Designing a minibinder for a Streptomyces crystallin-like protein

The surface covered by the binder is a patch of short strands and adjoining loops, rich in aromatic and other nonpolar side chains. It belongs to a beta/gamma crystallin 'Greek key' domain-containing protein from Streptomyces jumonjinensis, possibly represented here by a single domain.

Target: MALTGAAMAMTLTFTTPGTAEATPQTMSIGSGAEVVAIAYEHTLFQGDALYIYGDDCRGSSWEQPLDWFPDGWNDRISSVTVRRWCSVVLYEHGSRGGLSMHLGRNGDYTNLHWFNDLASSLNLVQH

Starting binder, 65 residues: QLYKLQIIDEDQTIYVISSDASRLINKAKEMAKEDKDGIYLRLYEWDEEKGEWRVLRKFDSEKNQ

Structure prediction before any mutation:
Amino acid sequence: MALTGAAMAMTLTFTTPGTAEATPQTMSIGSGAEVVAIAYEHTLFQGDALYIYGDDCRGSSWEQPLDWFPDGWNDRISSVTVRRWCSVVLYEHGSRGGLSMHLGRNGDYTNLHWFNDLASSLNLVQH
Amino acid sequence: QLYKLQIIDEDQTIYVISSDASRLINKAKEMAKEDKDGIYLRLYEWDEEKGEWRVLRKFDSEKNQ
């Protein structure tokens, strides 16, 4: 019989390595074998990058929601590349709320216009 | 009622979808005033009965005509 793991009330001290809300840092999110999109802090694919993993979209219809960005990436995305036959839907708010901007498959979106610095969630979609 | 703003910037096409037509209209007017070459703006509404988008309005600057 396993002994009780004492309730590990691990006080996760929010020790921010650096200031998470101040600047995004290059990192990866999502699950899957491929980088299907890359979101950039600035227009023209400049600044730190958020590598978005998923599966190749050349199959049956599917989607992969990402209801929350890592800390530091909310409201920071200004350009996006989309690959692997996937499309990206950016949302103004978390949990795919608010305005949605639809970026068609395999495109290079150098400027999100007035959606710059607004996106807080996304969906990866085949269409 | 859904609406779609189509933004054509050179050979890139982006769609912004919302149920808030006024917000999309105001943003489209803002973009048209900036007088950026090569940007075309079209507003659509979703026709539920036909399952298709129907053009409501164009927001082109005089330079894009």

Every structure and effect on binding described here is a computational estimate, and none has been measured. All changes are in the binder. Each variant is built from and compared with the current lead, initially the starting design, which has no reliably modelled position on the target.

1. Q: What does Y15G, in the second strand, do? A: It brings a predicted loss. Neither version settles on the target, so contacts cannot explain it, though glycine generally makes strands less stable.

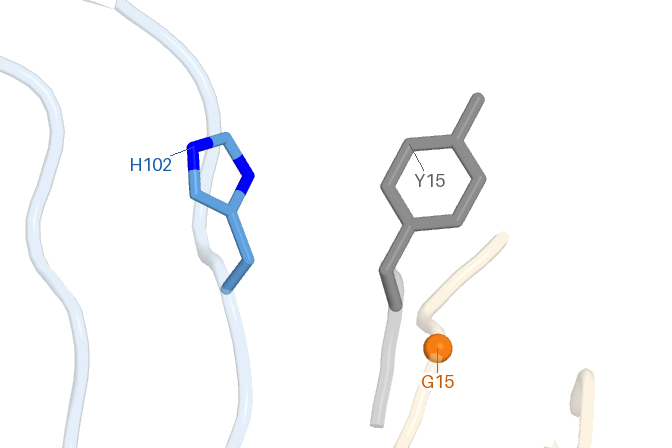
Y15G beside target H102, with the old side chain gray, the new one orange and target residues blue, as in all the close-ups. Each close-up shows one of several predicted models, with close polar atoms joined by dashes; the text goes by what most predictions agree on, which may be fewer bonds.

2. Q: What about E10G in a loop, with Q12A and I14M in the second strand? A: A gain is predicted, and this becomes the current lead. The binder now has a defined placement: A12 rests on target Y109, and M14 on target M101, L103 and Y109. G10 makes no lasting contact. Nonpolar side chains plausibly suit this greasy patch, but no single change can take the credit.

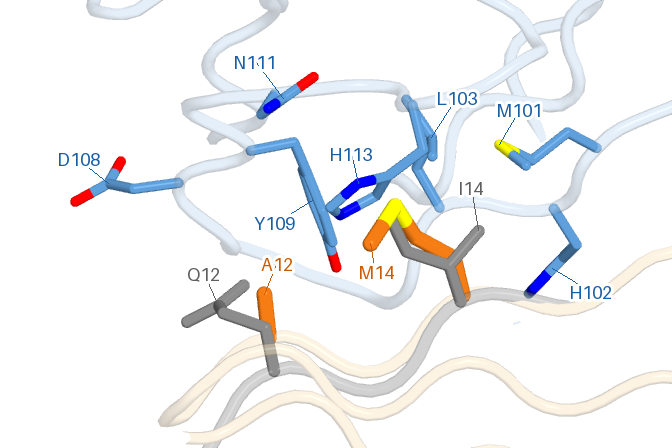
I14M and Q12A near target M101, L103 and Y109.

3. Q: How do D9V, in the first strand, and Y15W fare together? A: Predicted binding is about level, so the lead stays. V9 loses aspartate's hydrogen bond to target H113. W15 keeps tyrosine's backbone bond and packing with target H102, drops its other hydrogen bond and reaches target G104. Binder T13 gains a backbone bond to target Y109, while binder R23 loses its salt bridge to target E92. These shifts may cancel.

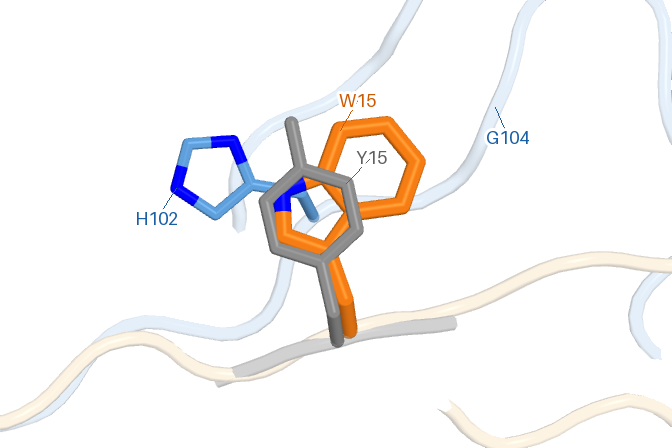
Y15W with target H102 and G104.

4. Q: What follows from K27F, in the helix? A: The result is a predicted loss. K27 lies against target W114, but with phenylalanine the binder has no dependable placement. Lysine's flexible chain may fit along that ring better than a rigid aromatic group.

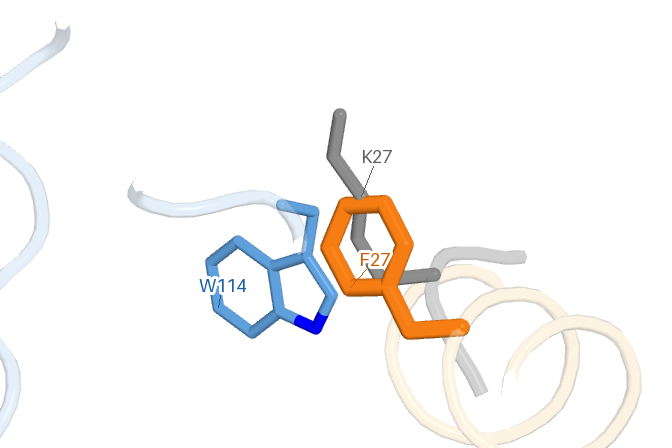
K27F beside target W114.

5. Q: And M31F in the helix, with K36V in a loop? A: This pair also gives a predicted loss. In the lead, M31 touches target H113 and W114, and K36 grazes target N111. The variant's placement is uncertain. Phenylalanine may crowd the target's rings, but either change could be responsible.

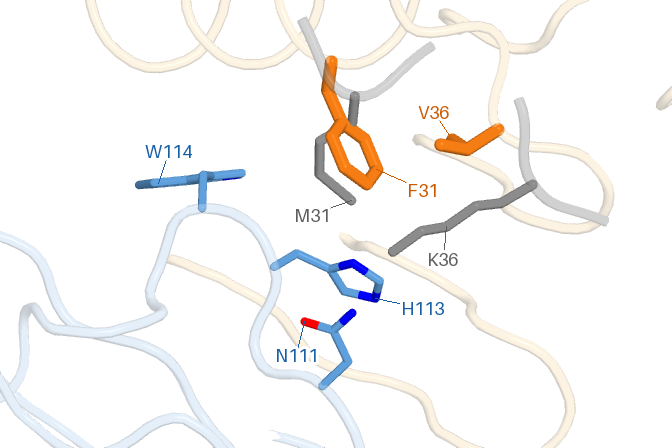
M31F and K36V near target N111, H113 and W114.

6. Q: What happens with A12N? A: A loss is predicted. Alanine's methyl group sits on target Y109, whereas asparagine leaves the complex poorly defined. A small nonpolar group seems to suit this spot better than an amide.

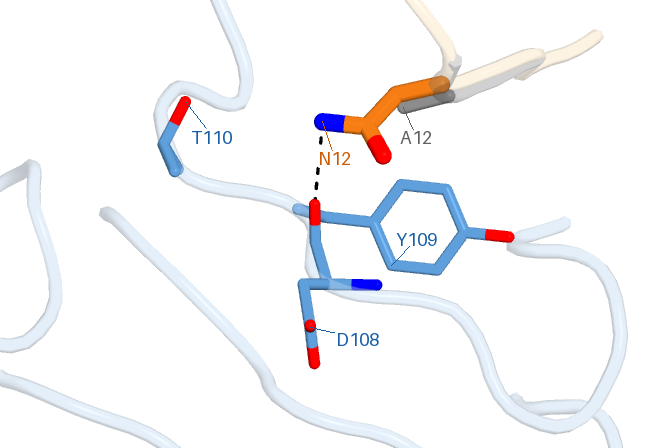
A12N near target D108, Y109 and T110.

7. Q: How does M14W do alongside R23M, in the helix? A: The predicted loss is large, and no convincing complex forms. Tryptophan may be too bulky for M14's place among target M101, L103 and Y109. R23, which lies on target L99, also gives up the charge for its salt bridge with target E92. The two effects cannot be separated.

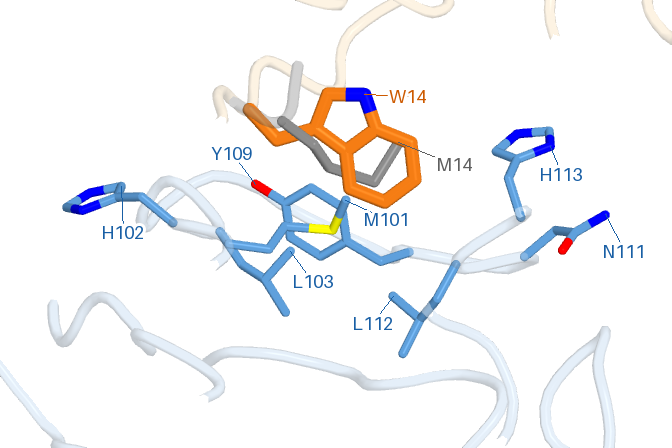
M14W among target M101, L103, Y109 and L112.

8. Q: What comes of D9Y, T13R and V16N, across the first two strands? A: Together they cause a large predicted loss, with no reliable placement. In the lead, D9 hydrogen-bonds to target H113, T13 only skims the surface, and V16 nestles against target L99, S100, M101 and W114. Polar asparagine in that largely nonpolar site is one plausible cause among the three.

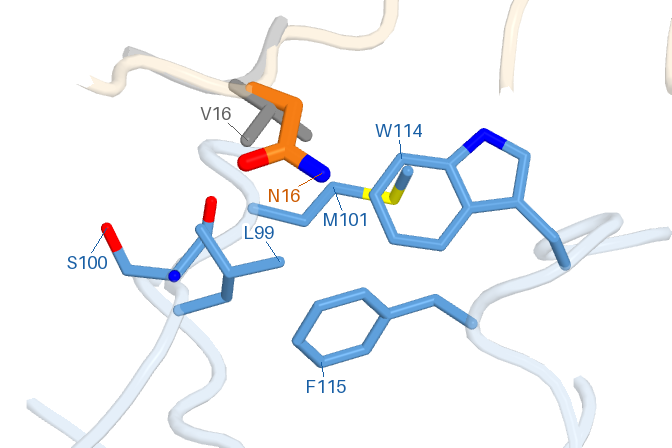
V16N, laid onto the earlier design's pose, with target L99, M101, W114 and F115.

9. Q: What does M14H do alone? A: It produces a large predicted loss, and the binder no longer docks consistently. A stiff, polar ring is probably a poor substitute for methionine against target M101, L103 and Y109.

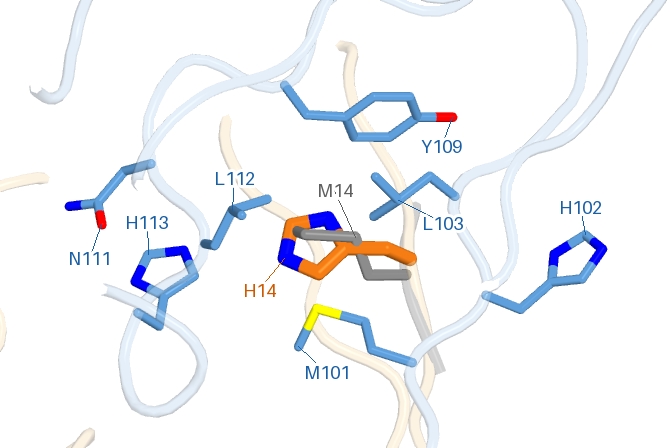
M14H among target M101, L103, Y109 and L112.

10. Q: Where does Y15P lead? A: To a large predicted gain, making this the current lead. Proline gives up one of tyrosine's hydrogen bonds to target H102 but keeps the packing and the backbone bond, presumably through its carbonyl. Binder L5 now meets target W114, and binder I7 and D9 press on target H113. Binder V16 leaves target S100, and binder M31 leaves W114. Unlike flexible glycine, proline may fix the strand in a shape that seats the binder better.

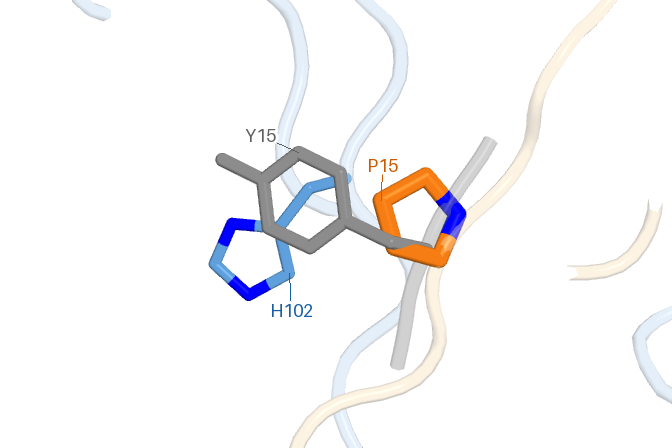
Y15P beside target H102.

11. Q: What about I7L, in the first strand, with P15D? A: A large loss is predicted. L7 still touches target H113. D15 retains the backbone bond to target H102 but not the packing. Binder V16 loses target L99 and F115, and binder I17 loses its backbone bond to target S100. The strand pairing appears to fray, though either change could contribute.

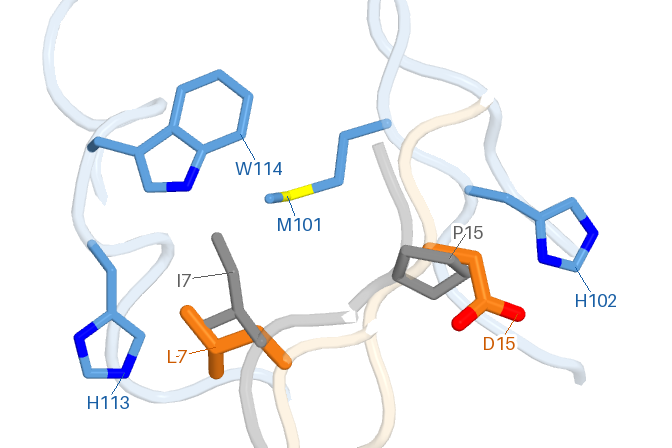
P15D and I7L near target H102, H113 and W114.

12. Q: How does S18K, in the second strand, fare? A: It suffers a large predicted loss. Serine only brushes target L99, yet lysine leaves the binder without a clear placement. There may be little room for a long side chain here.

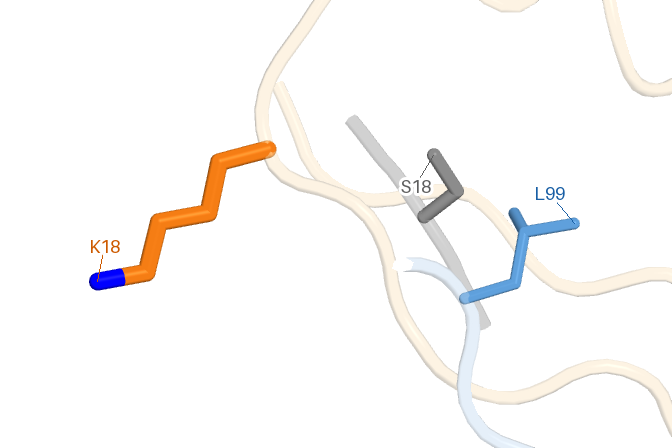
S18K, laid onto the earlier design's pose, beside target L99.

13. Q: What is the effect of I7T with P15S? A: The pair brings a large predicted loss. T7 keeps contact with target H113, and S15 keeps only the backbone bond to target H102. Despite new packing elsewhere, binder I17 loses both H102 and its backbone bond to target S100. The resemblance to variant 11 suggests that proline supports the pairing, although both variants also alter I7.

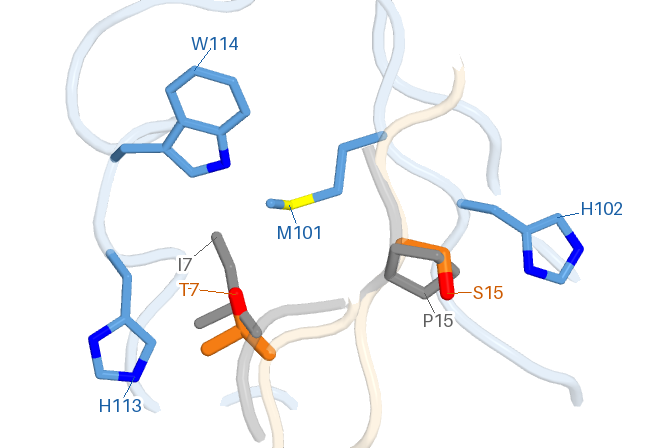
P15S and I7T near target H102, H113 and W114.

14. Q: And S18Q? A: Here too the predicted loss is large. Glutamine packs against target L99 where serine hardly reached, but binder I17 loses its backbone bond to target S100 and its contact with target H102. As with lysine, extra length may pry the strands apart.

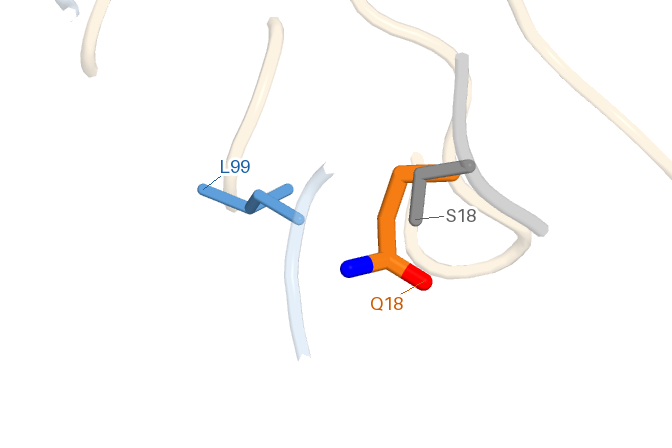
S18Q beside target L99.

15. Q: What does M14F do? A: It gives a predicted loss. The binder moves to a different pose, with F14 on target V35, V36, A37, I38 and R83 instead of M101, L103, Y109 and L112. Together with the histidine and tryptophan variants, this suggests that the original pocket accommodates rings poorly.

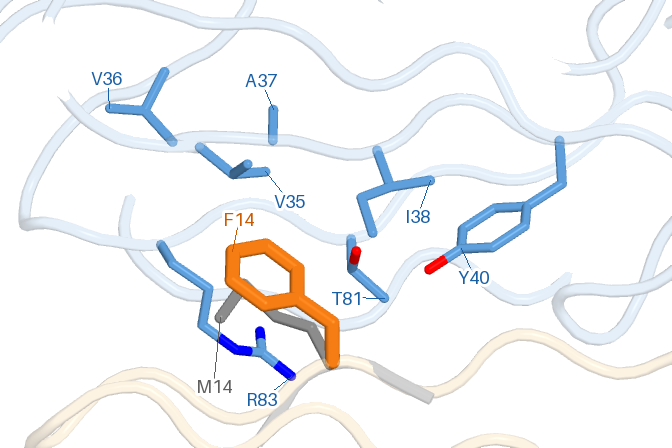
M14F, with the old binder laid onto the new pose, near target V35, V36, A37, I38 and R83.

16. Q: How do D9E and T13V perform? A: They yield a predicted loss. E9 keeps the hydrogen bond to target H113 but loses aspartate's packing there, while V13, like threonine, only grazes target H102 and Y109. The shorter acid may fit more snugly, but it is not tested separately.

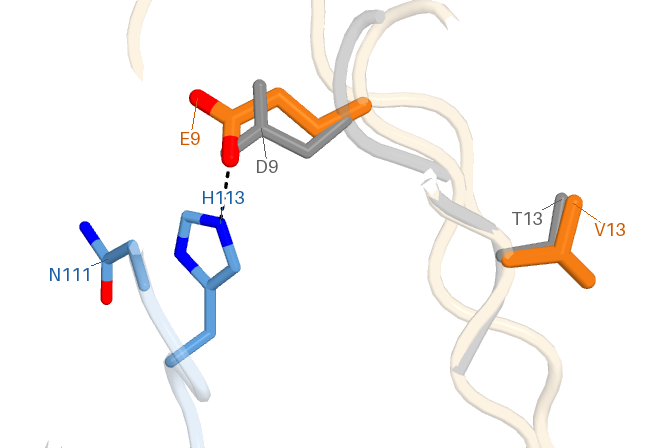
D9E and T13V near target N111 and H113.

17. Q: What about I39L in a loop, with R42Y in the third strand? A: A predicted gain makes this the current lead. L39 lies on target H113 as isoleucine did, and binder D37 now joins it. Neither residue at position 42 holds a steady target contact. The loop may sit better around H113, but the contacts do not show which change matters.

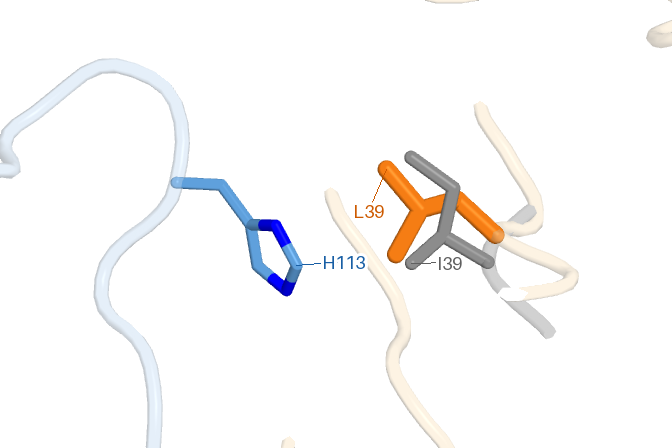
I39L beside target H113.

18. Q: What does E48P, in a loop, do? A: Predicted binding is essentially unchanged, and the change is not kept. Neither residue has a lasting contact with the target, which fits the neutral result.

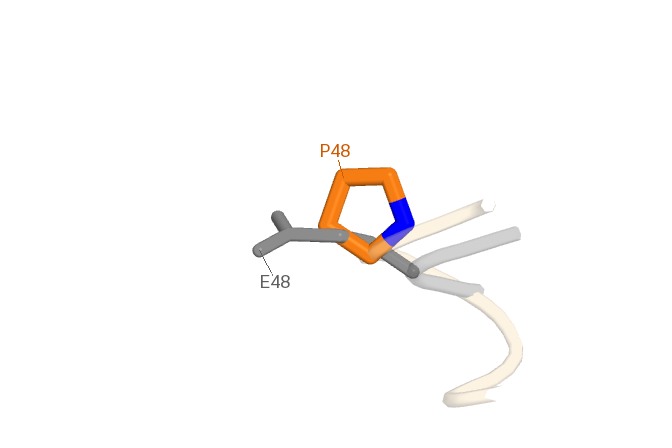
E48P, with no target residue close enough to be drawn.

The best design overall is variant 17, carrying E10G, Q12A, I14M, Y15P, I39L and R42Y. It shows a large predicted gain over the start and has a confidently modelled interface.

Final binder: QLYKLQIIDGDATMPVISSDASRLINKAKEMAKEDKDGLYLYLYEWDEEKGEWRVLRKFDSEKNQ

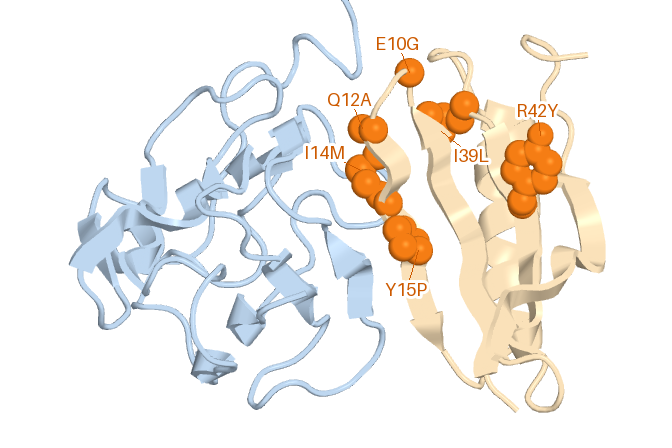
The whole final complex, with the target pale blue, the binder pale orange and side chains that differ from the start as orange spheres.

The predictions favor a binder that pairs a strand with the target's, through backbone bonds from P15 to target H102 and from I17 to target S100. Along that strand they favor small A12 on target Y109, flexible nonpolar M14 among target M101, L103, Y109 and L112, and nonpolar V16 against target L99, M101, W114 and F115.

The favored design also surrounds two target rings. H113 takes a hydrogen bond from binder D9 and packing from I7, D37 and L39, while W114 meets the aliphatic chains of binder L5, L24 and K27. Binder R23 supplies a positive charge for target E92.

The predictions disfavor rings at binder position 14, asparagine at 12, long side chains at 18 and phenylalanine at 27. Less certainly, since these changes come in combination, they argue against a polar residue at 16 or replacing P15 with aspartate or serine.